User: The target is an acyltransferase from Peptostreptococcaceae.

Target sequence: MLSNFINKLKKEKELKKINIGVNCRIDKNVLLKYHENVFVGDNSYVNANTSLFAGKNSKIKIGSDCLISYNCHIRTTFHKYKQKDVLIREQGHGEEDIIIGNDVWIGYGAQIMSGVNIGNGA

Starting antibody Fv, each chain numbered sequentially: VH: EVQLVESGGGLVQPGGSLRLSCAASGFTFSDYYMHWVRQAPGKGLEWVAVVDGRNGKTNYADSVKGRFTISADTSKNTAYLQMNSLRAEDTAVYYCSRDLGSRGDAFEYWGQGTLVTVSS VL: DIQMTQSPSSLSASVGDRVTITCRASQDIMNFFAWYQQKPGKAPKLLIYSASSLASGVPSRFSGSRSGTDFTLTISSLQPEDFATYYCQQFDFLSDIWTFGQGTKVEIK

Predicted starting complex, target first:
Amino acid sequence: MLSNFINKLKKEKELKKINIGVNCRIDKNVLLKYHENVFVGDNSYVNANTSLFAGKNSKIKIGSDCLISYNCHIRTTFHKYKQKDVLIREQGHGEEDIIIGNDVWIGYGAQIMSGVNIGNGA
Amino acid sequence: EVQLVESGGGLVQPGGSLRLSCAASGFTFSDYYMHWVRQAPGKGLEWVAVVDGRNGKTNYADSVKGRFTISADTSKNTAYLQMNSLRAEDTAVYYCSRDLGSRGDAFEYWGQGTLVTVSS
Amino acid sequence: DIQMTQSPSSLSASVGDRVTITCRASQDIMNFFAWYQQKPGKAPKLLIYSASSLASGVPSRFSGSRSGTDFTLTISSLQPEDFATYYCQQFDFLSDIWTFGQGTKVEIK
Repeated sequence: MLSNFINKLKKEKELKKINIGVNCRIDKNVLLKYHENVFVGDNSYVNANTSLFAGKNSKIKIGSDCLISYNCHIRTTFHKYKQKDVLIREQGHGEEDIIIGNDVWIGYGAQIMSGVNIGNGA
Repeated sequence: EVQLVESGGGLVQPGGSLRLSCAASGFTFSDYYMHWVRQAPGKGLEWVAVVDGRNGKTNYADSVKGRFTISADTSKNTAYLQMNSLRAEDTAVYYCSRDLGSRGDAFEYWGQGTLVTVSS
Repeated sequence: DIQMTQSPSSLSASVGDRVTITCRASQDIMNFFAWYQQKPGKAPKLLIYSASSLASGVPSRFSGSRSGTDFTLTISSLQPEDFATYYCQQFDFLSDIWTFGQGTKVEIK
């Protein structure tokens, strides 16, 4: 009981760090990284078990009137892999913004990779 | 103390070029958007360009796209505006400005401006 | 693209009056909305950010509010130092474009 209450308070503080419009719903089970670089426009819903993993130098931008379904993975970072003599985990990371326009529906379990731009009404 | 000092304004003929500088002190560019905002004599404010100090990404107002280039030199803590193919309607006081934070939502600090006059 | 329609373009008022200035966005936007004061020969000064948050050092007689796409700056009791031109500004975070309203000149009656 006390642990659940503390977890709810921590999640509420994390959600206040994201740039969120009015009348939004972001489920308590949404995973966030670099909260200040996550933007969600008005009247948008992000459903449970979805990951919104921005980077230090990259942003997730979700427009107004969007529905992000359950179990989606949205990540602006990627592992570099071009150097032949270096293990993938040792090559570091790249970043590119993700832009999801207005009135977009992202289906269950979608994976949205760095640099993706989805136009309005998609 | 945050300070922004613009320089490089002057008189230039149509079709000419000019480079503006914005020397910043009291903060580092890596955490902020930096902007140029202009104001033609007797007119309102017009946003011109932005550079994201974190990643170097830029954007421009439609009125200057393809003619102006904003850049930042983080080692000098200085932003630049390269203005090419200048037109009479580019005549304005040019302000550099830093946003309120890393979100890009408001212009908290402003320089005093530098005048650019484009005239035959 | 988002357009800002600021009204009125000018107004005359007396010290002590309640003054209201409105900006309308052409599309829904978040609370990425700011108000600025500018006096002749000076750079603009931030008054309100995030639609309703008072910037540091700004007197409490200034307030901002949002209703849908309508944004309002209110000066509850106009003071002599408040004669200036006021600009609204919005930020479209999807496209990274900032737009100012046309301005409202507040003059003493």

Advisor: All structures and outcomes here come from comparing computed models of the complex, not from measurement.

User: What does light D28->I do?

Advisor: It is predicted to bind better and becomes the incumbent. In CDR-L1, D28 sits near the target's D65, so isoleucine plausibly relieves charge repulsion. I28 only grazes target D42 and S64, but neighbouring light I29 gains a backbone-to-backbone hydrogen bond with D42 and packs against target G63.

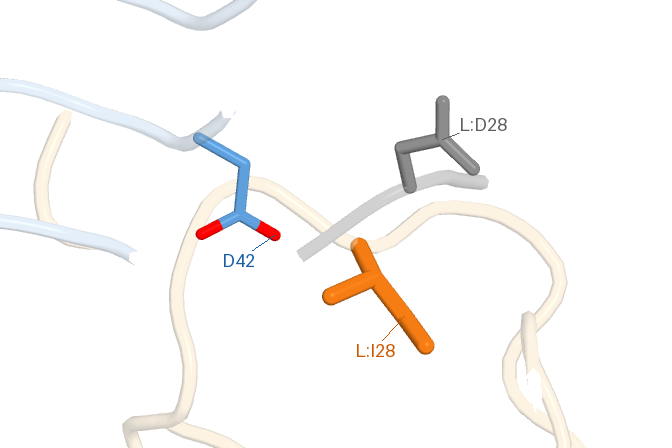
Light D28->I near D42, with the old side chain gray, the new one orange and target residues blue. Here and below, any dashes link polar atoms that lie close in one sampled model; a bond that most other predictions lack is treated as absent in the text.

User: What about heavy G101->V/light N31->D?

Advisor: The predicted effect is neutral, so the incumbent stays. In CDR-H3, V101 makes a backbone hydrogen bond to target K59, where glycine had no lasting contact. Light residue 31 skims target V22 either way. Extra contacts from heavy R54 and L100 bring no net gain.

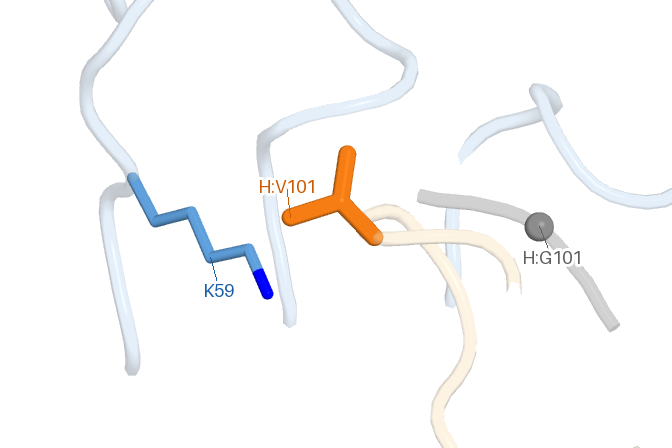
Heavy G101->V beside target K59.

User: And heavy K57->Y/heavy R103->L?

Advisor: The pair comes out far behind in the prediction, with no reliable binding pose. In the incumbent, K57 of CDR-H2 forms a salt bridge with target D97 and hydrogen-bonds to the target's N57 backbone, while R103 of CDR-H3 hydrogen-bonds to and rests against target N19. Both charges disappear together, so the blame cannot be assigned.

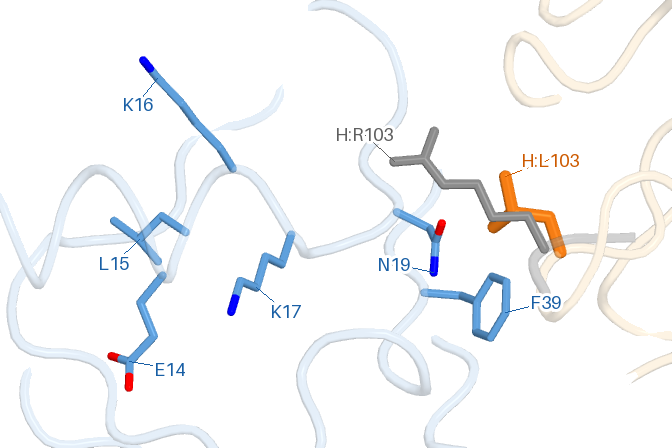
Heavy R103->L near target L15, K17, N19 and F39.

User: What happens with heavy R103->L alone?

Advisor: It is predicted to bind worse. Leucine cannot offer a side-chain hydrogen bond and hardly reaches target N19, so it may suit this polar spot poorly. The drop is smaller than the pair's, suggesting that heavy K57->Y adds harm of its own.

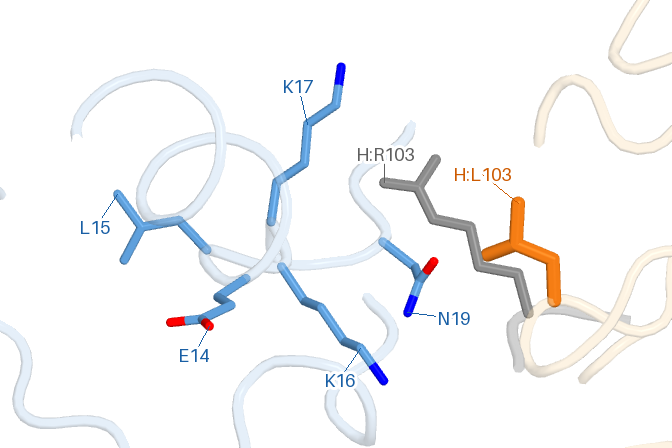
Heavy R103->L near target L15, K17 and N19.

User: How does heavy E108->Q fare?

Advisor: This swap is predicted to be neutral and is not kept. Neither side chain at this CDR-H3 position holds a consistent target contact, and light I29 loses its packing on target G63 at no evident cost.

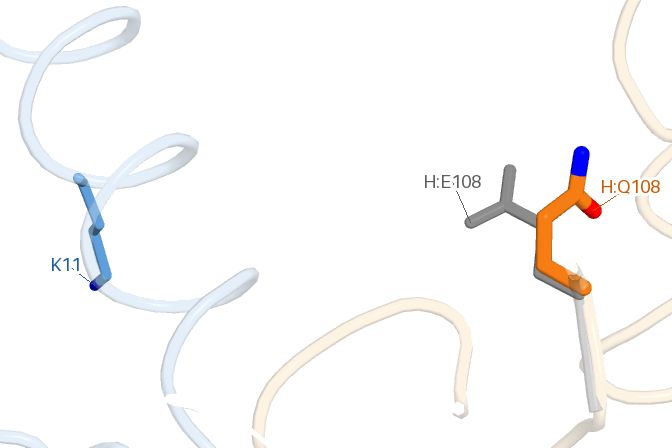
Heavy E108->Q with target K11.

User: And light L94->F?

Advisor: The predicted effect is strongly negative, and the model settles on no trustworthy pose. L94 in CDR-L3 nestles against target K61 and G63. A rigid aromatic ring is probably too bulky for that space.

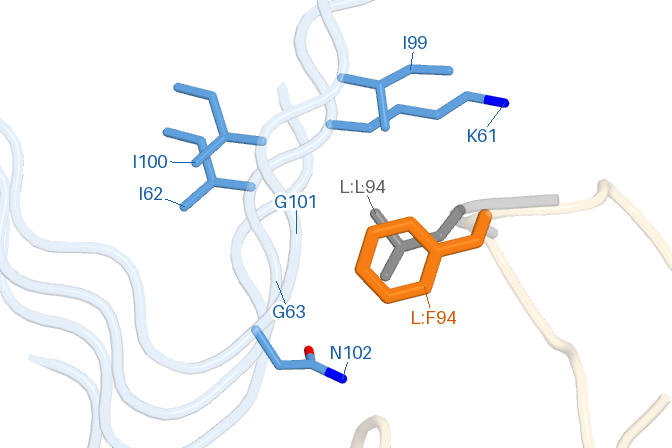
Light L94->F among target K61, G63 and I100.

User: What does heavy D52->G change?

Advisor: The modelled interaction gets weaker. D52 in CDR-H2 only brushes target K59, but with glycine there, heavy Y33 loses its hydrogen bond to K59 and heavy R54 loses its bond to target N37, despite new packing elsewhere. The aspartate may organize the loop and offset the nearby positive charges.

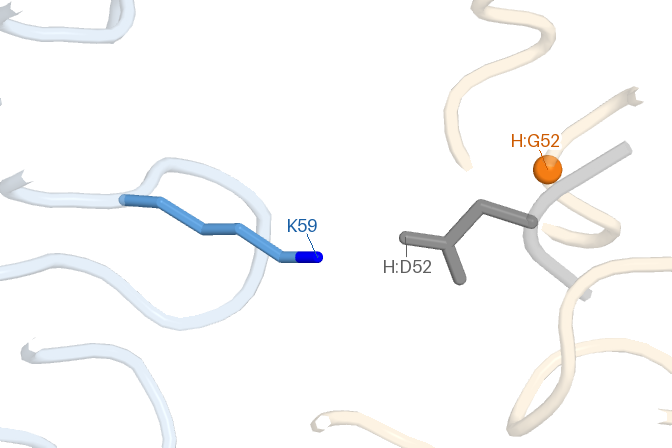
Heavy D52->G near target K59.

User: What about light D96->S?

Advisor: It comes out behind in the prediction. The CDR-L3 salt bridge to target K61 becomes an ordinary hydrogen bond, and heavy R54 again loses its bond to target N37. The lysine seems to prefer a charged partner to a merely polar one.

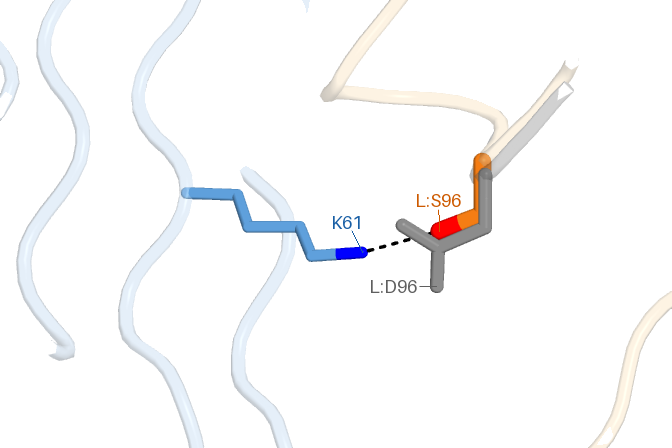
Light D96->S beside target K61.

User: And heavy E108->D/light I28->W?

Advisor: This is predicted to bind much worse. Heavy D108 stays as disengaged as the glutamate. Light W28 lies against target G21 and D42 and hydrogen-bonds to D42, but light I29 loses its backbone bond to that residue. The large ring may displace the loop, though this trial cannot separate the swaps.

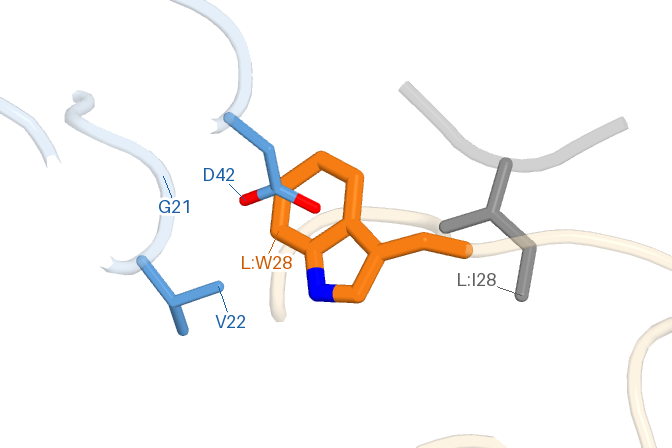
Light I28->W near target G21, V22 and D42.

User: What does light N31->D do by itself?

Advisor: The prediction is essentially unchanged, and the incumbent stays. Both side chains make only glancing contact with target V22. This suggests that heavy G101->V, its earlier partner, also has little effect.

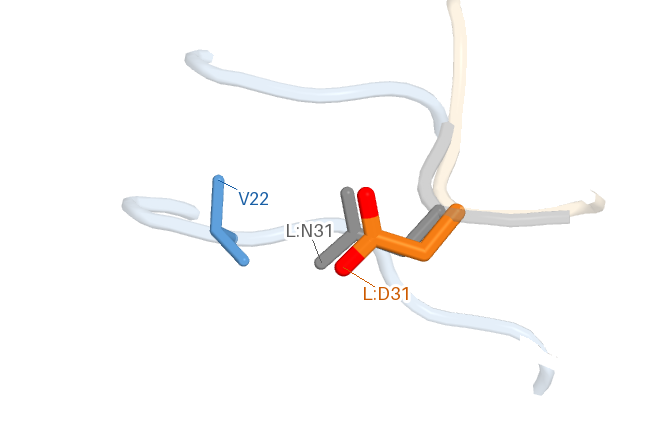
Light N31->D near target V22.

User: How about light I29->L?

Advisor: It comes out ahead in the prediction and joins light I28 in the incumbent. The backbone bond to target D42 survives, while residue 29 stops packing on target G63 and light M30 leaves target G21. These contacts do not explain the gain; leucine's different branching may let CDR-L1 sit more comfortably.

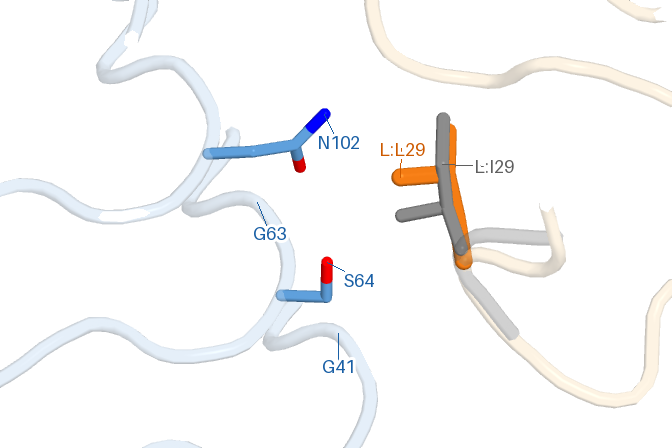
Light I29->L among target G41, G63, S64 and N102.

User: And heavy S102->G/heavy R103->S?

Advisor: The modelled interaction gets stronger, and both swaps enter the incumbent. G102 gives up serine's faint contact with target K59, and S103 just grazes target N19 and F39, where arginine packed on N19. K59 trades its hydrogen bond with heavy Y33 for a salt bridge with heavy D52. Smaller CDR-H3 residues may allow that pairing, but neither swap can be credited alone. Arginine is evidently dispensable here, despite the leucine result.

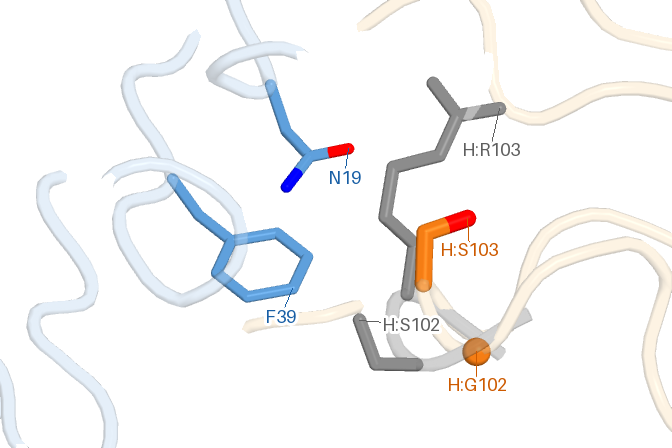
Heavy S102->G/heavy R103->S near target N19 and F39.

User: What about light L29->F/light L94->Q?

Advisor: The pair is predicted to be strongly deleterious. F29 keeps the backbone bond to target D42 and adds packing on target N102. Q94 hydrogen-bonds to the target's I100 backbone but abandons leucine's packing on K61 and G63. That loss is a plausible cause, though the bulkier F29 could contribute.

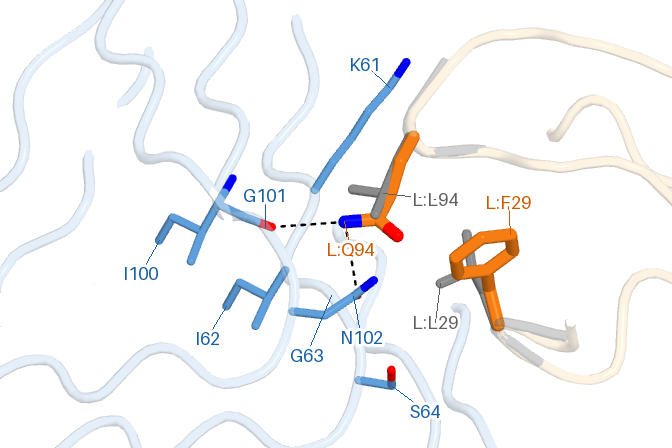
Light L29->F/light L94->Q around target K61, G63, I100 and N102.

User: And light L94->Y/light D96->Q?

Advisor: They fall far behind in the prediction, leaving no dependable pose. The swaps replace the leucine lying against target K61 and G63 and remove the charge that pairs with K61. Earlier changes at each position were unfavorable alone, so both may matter.

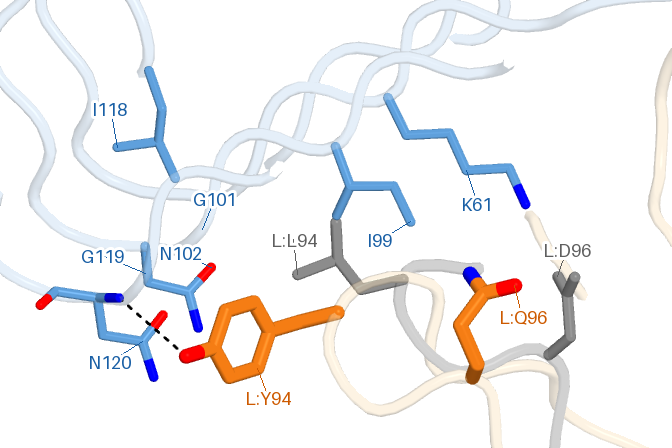
Light L94->Y/light D96->Q near target K61, G101 and N102.

User: What does light M30->E do?

Advisor: The modelled interaction gets much weaker. Methionine in CDR-L1 lies against target N19 and I20, whereas glutamate shifts to target G21 and approaches the negative D42. Lost nonpolar packing and charge repulsion are the likely reasons.

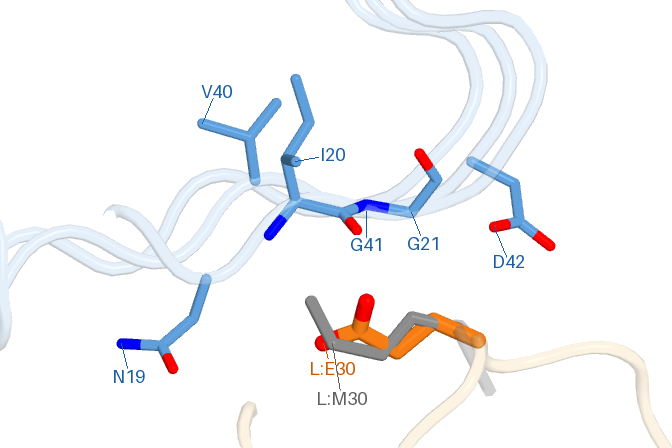
Light M30->E near target N19, I20, G21 and D42.

User: Which design is best overall, and what does this target want?

Advisor: The best carries light D28->I/light I29->L/heavy S102->G/heavy R103->S. It is predicted to bind far better than the start, with a confidently modelled interface.

Its sequence: VH: EVQLVESGGGLVQPGGSLRLSCAASGFTFSDYYMHWVRQAPGKGLEWVAVVDGRNGKTNYADSVKGRFTISADTSKNTAYLQMNSLRAEDTAVYYCSRDLGGSGDAFEYWGQGTLVTVSS VL: DIQMTQSPSSLSASVGDRVTITCRASQILMNFFAWYQQKPGKAPKLLIYSASSLASGVPSRFSGSRSGTDFTLTISSLQPEDFATYYCQQFDFLSDIWTFGQGTKVEIK

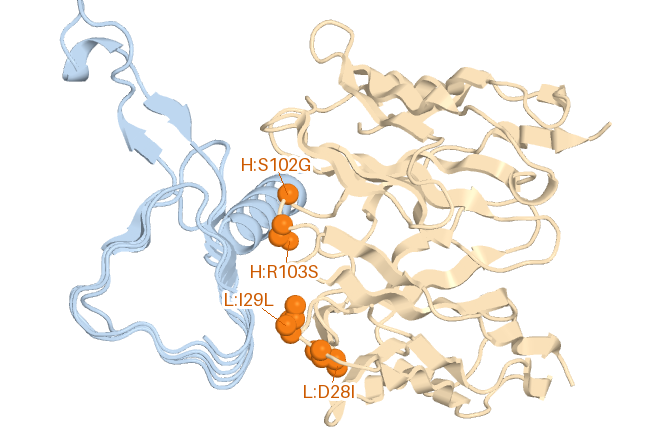
The final complex, with the target pale blue, the binder pale orange and changed side chains as orange spheres.

The predictions favor nonpolar light-chain contacts: M30 on target N19 and I20, L94 on target K61 and G63, and the untested F32 and F93 around target F39. They favor isoleucine over aspartate at light 28, and leucine at light 29, whose backbone bonds to target D42.

They also favor complementary charges: light D96 with target K61, heavy D52 with target K59 and probably heavy K57 with target D97. Light R66 pairs with target D42 but is untested. Heavy E108 reaches target K11 in the final model, although its charge seemed dispensable earlier. Small residues at heavy 102 and 103 are favored as a pair.

The predictions argue against acidic side chains near target D42 and D65, aromatic rings at light 94, leucine at heavy 103, and stripping the target's K59 and K61 of their acidic partners.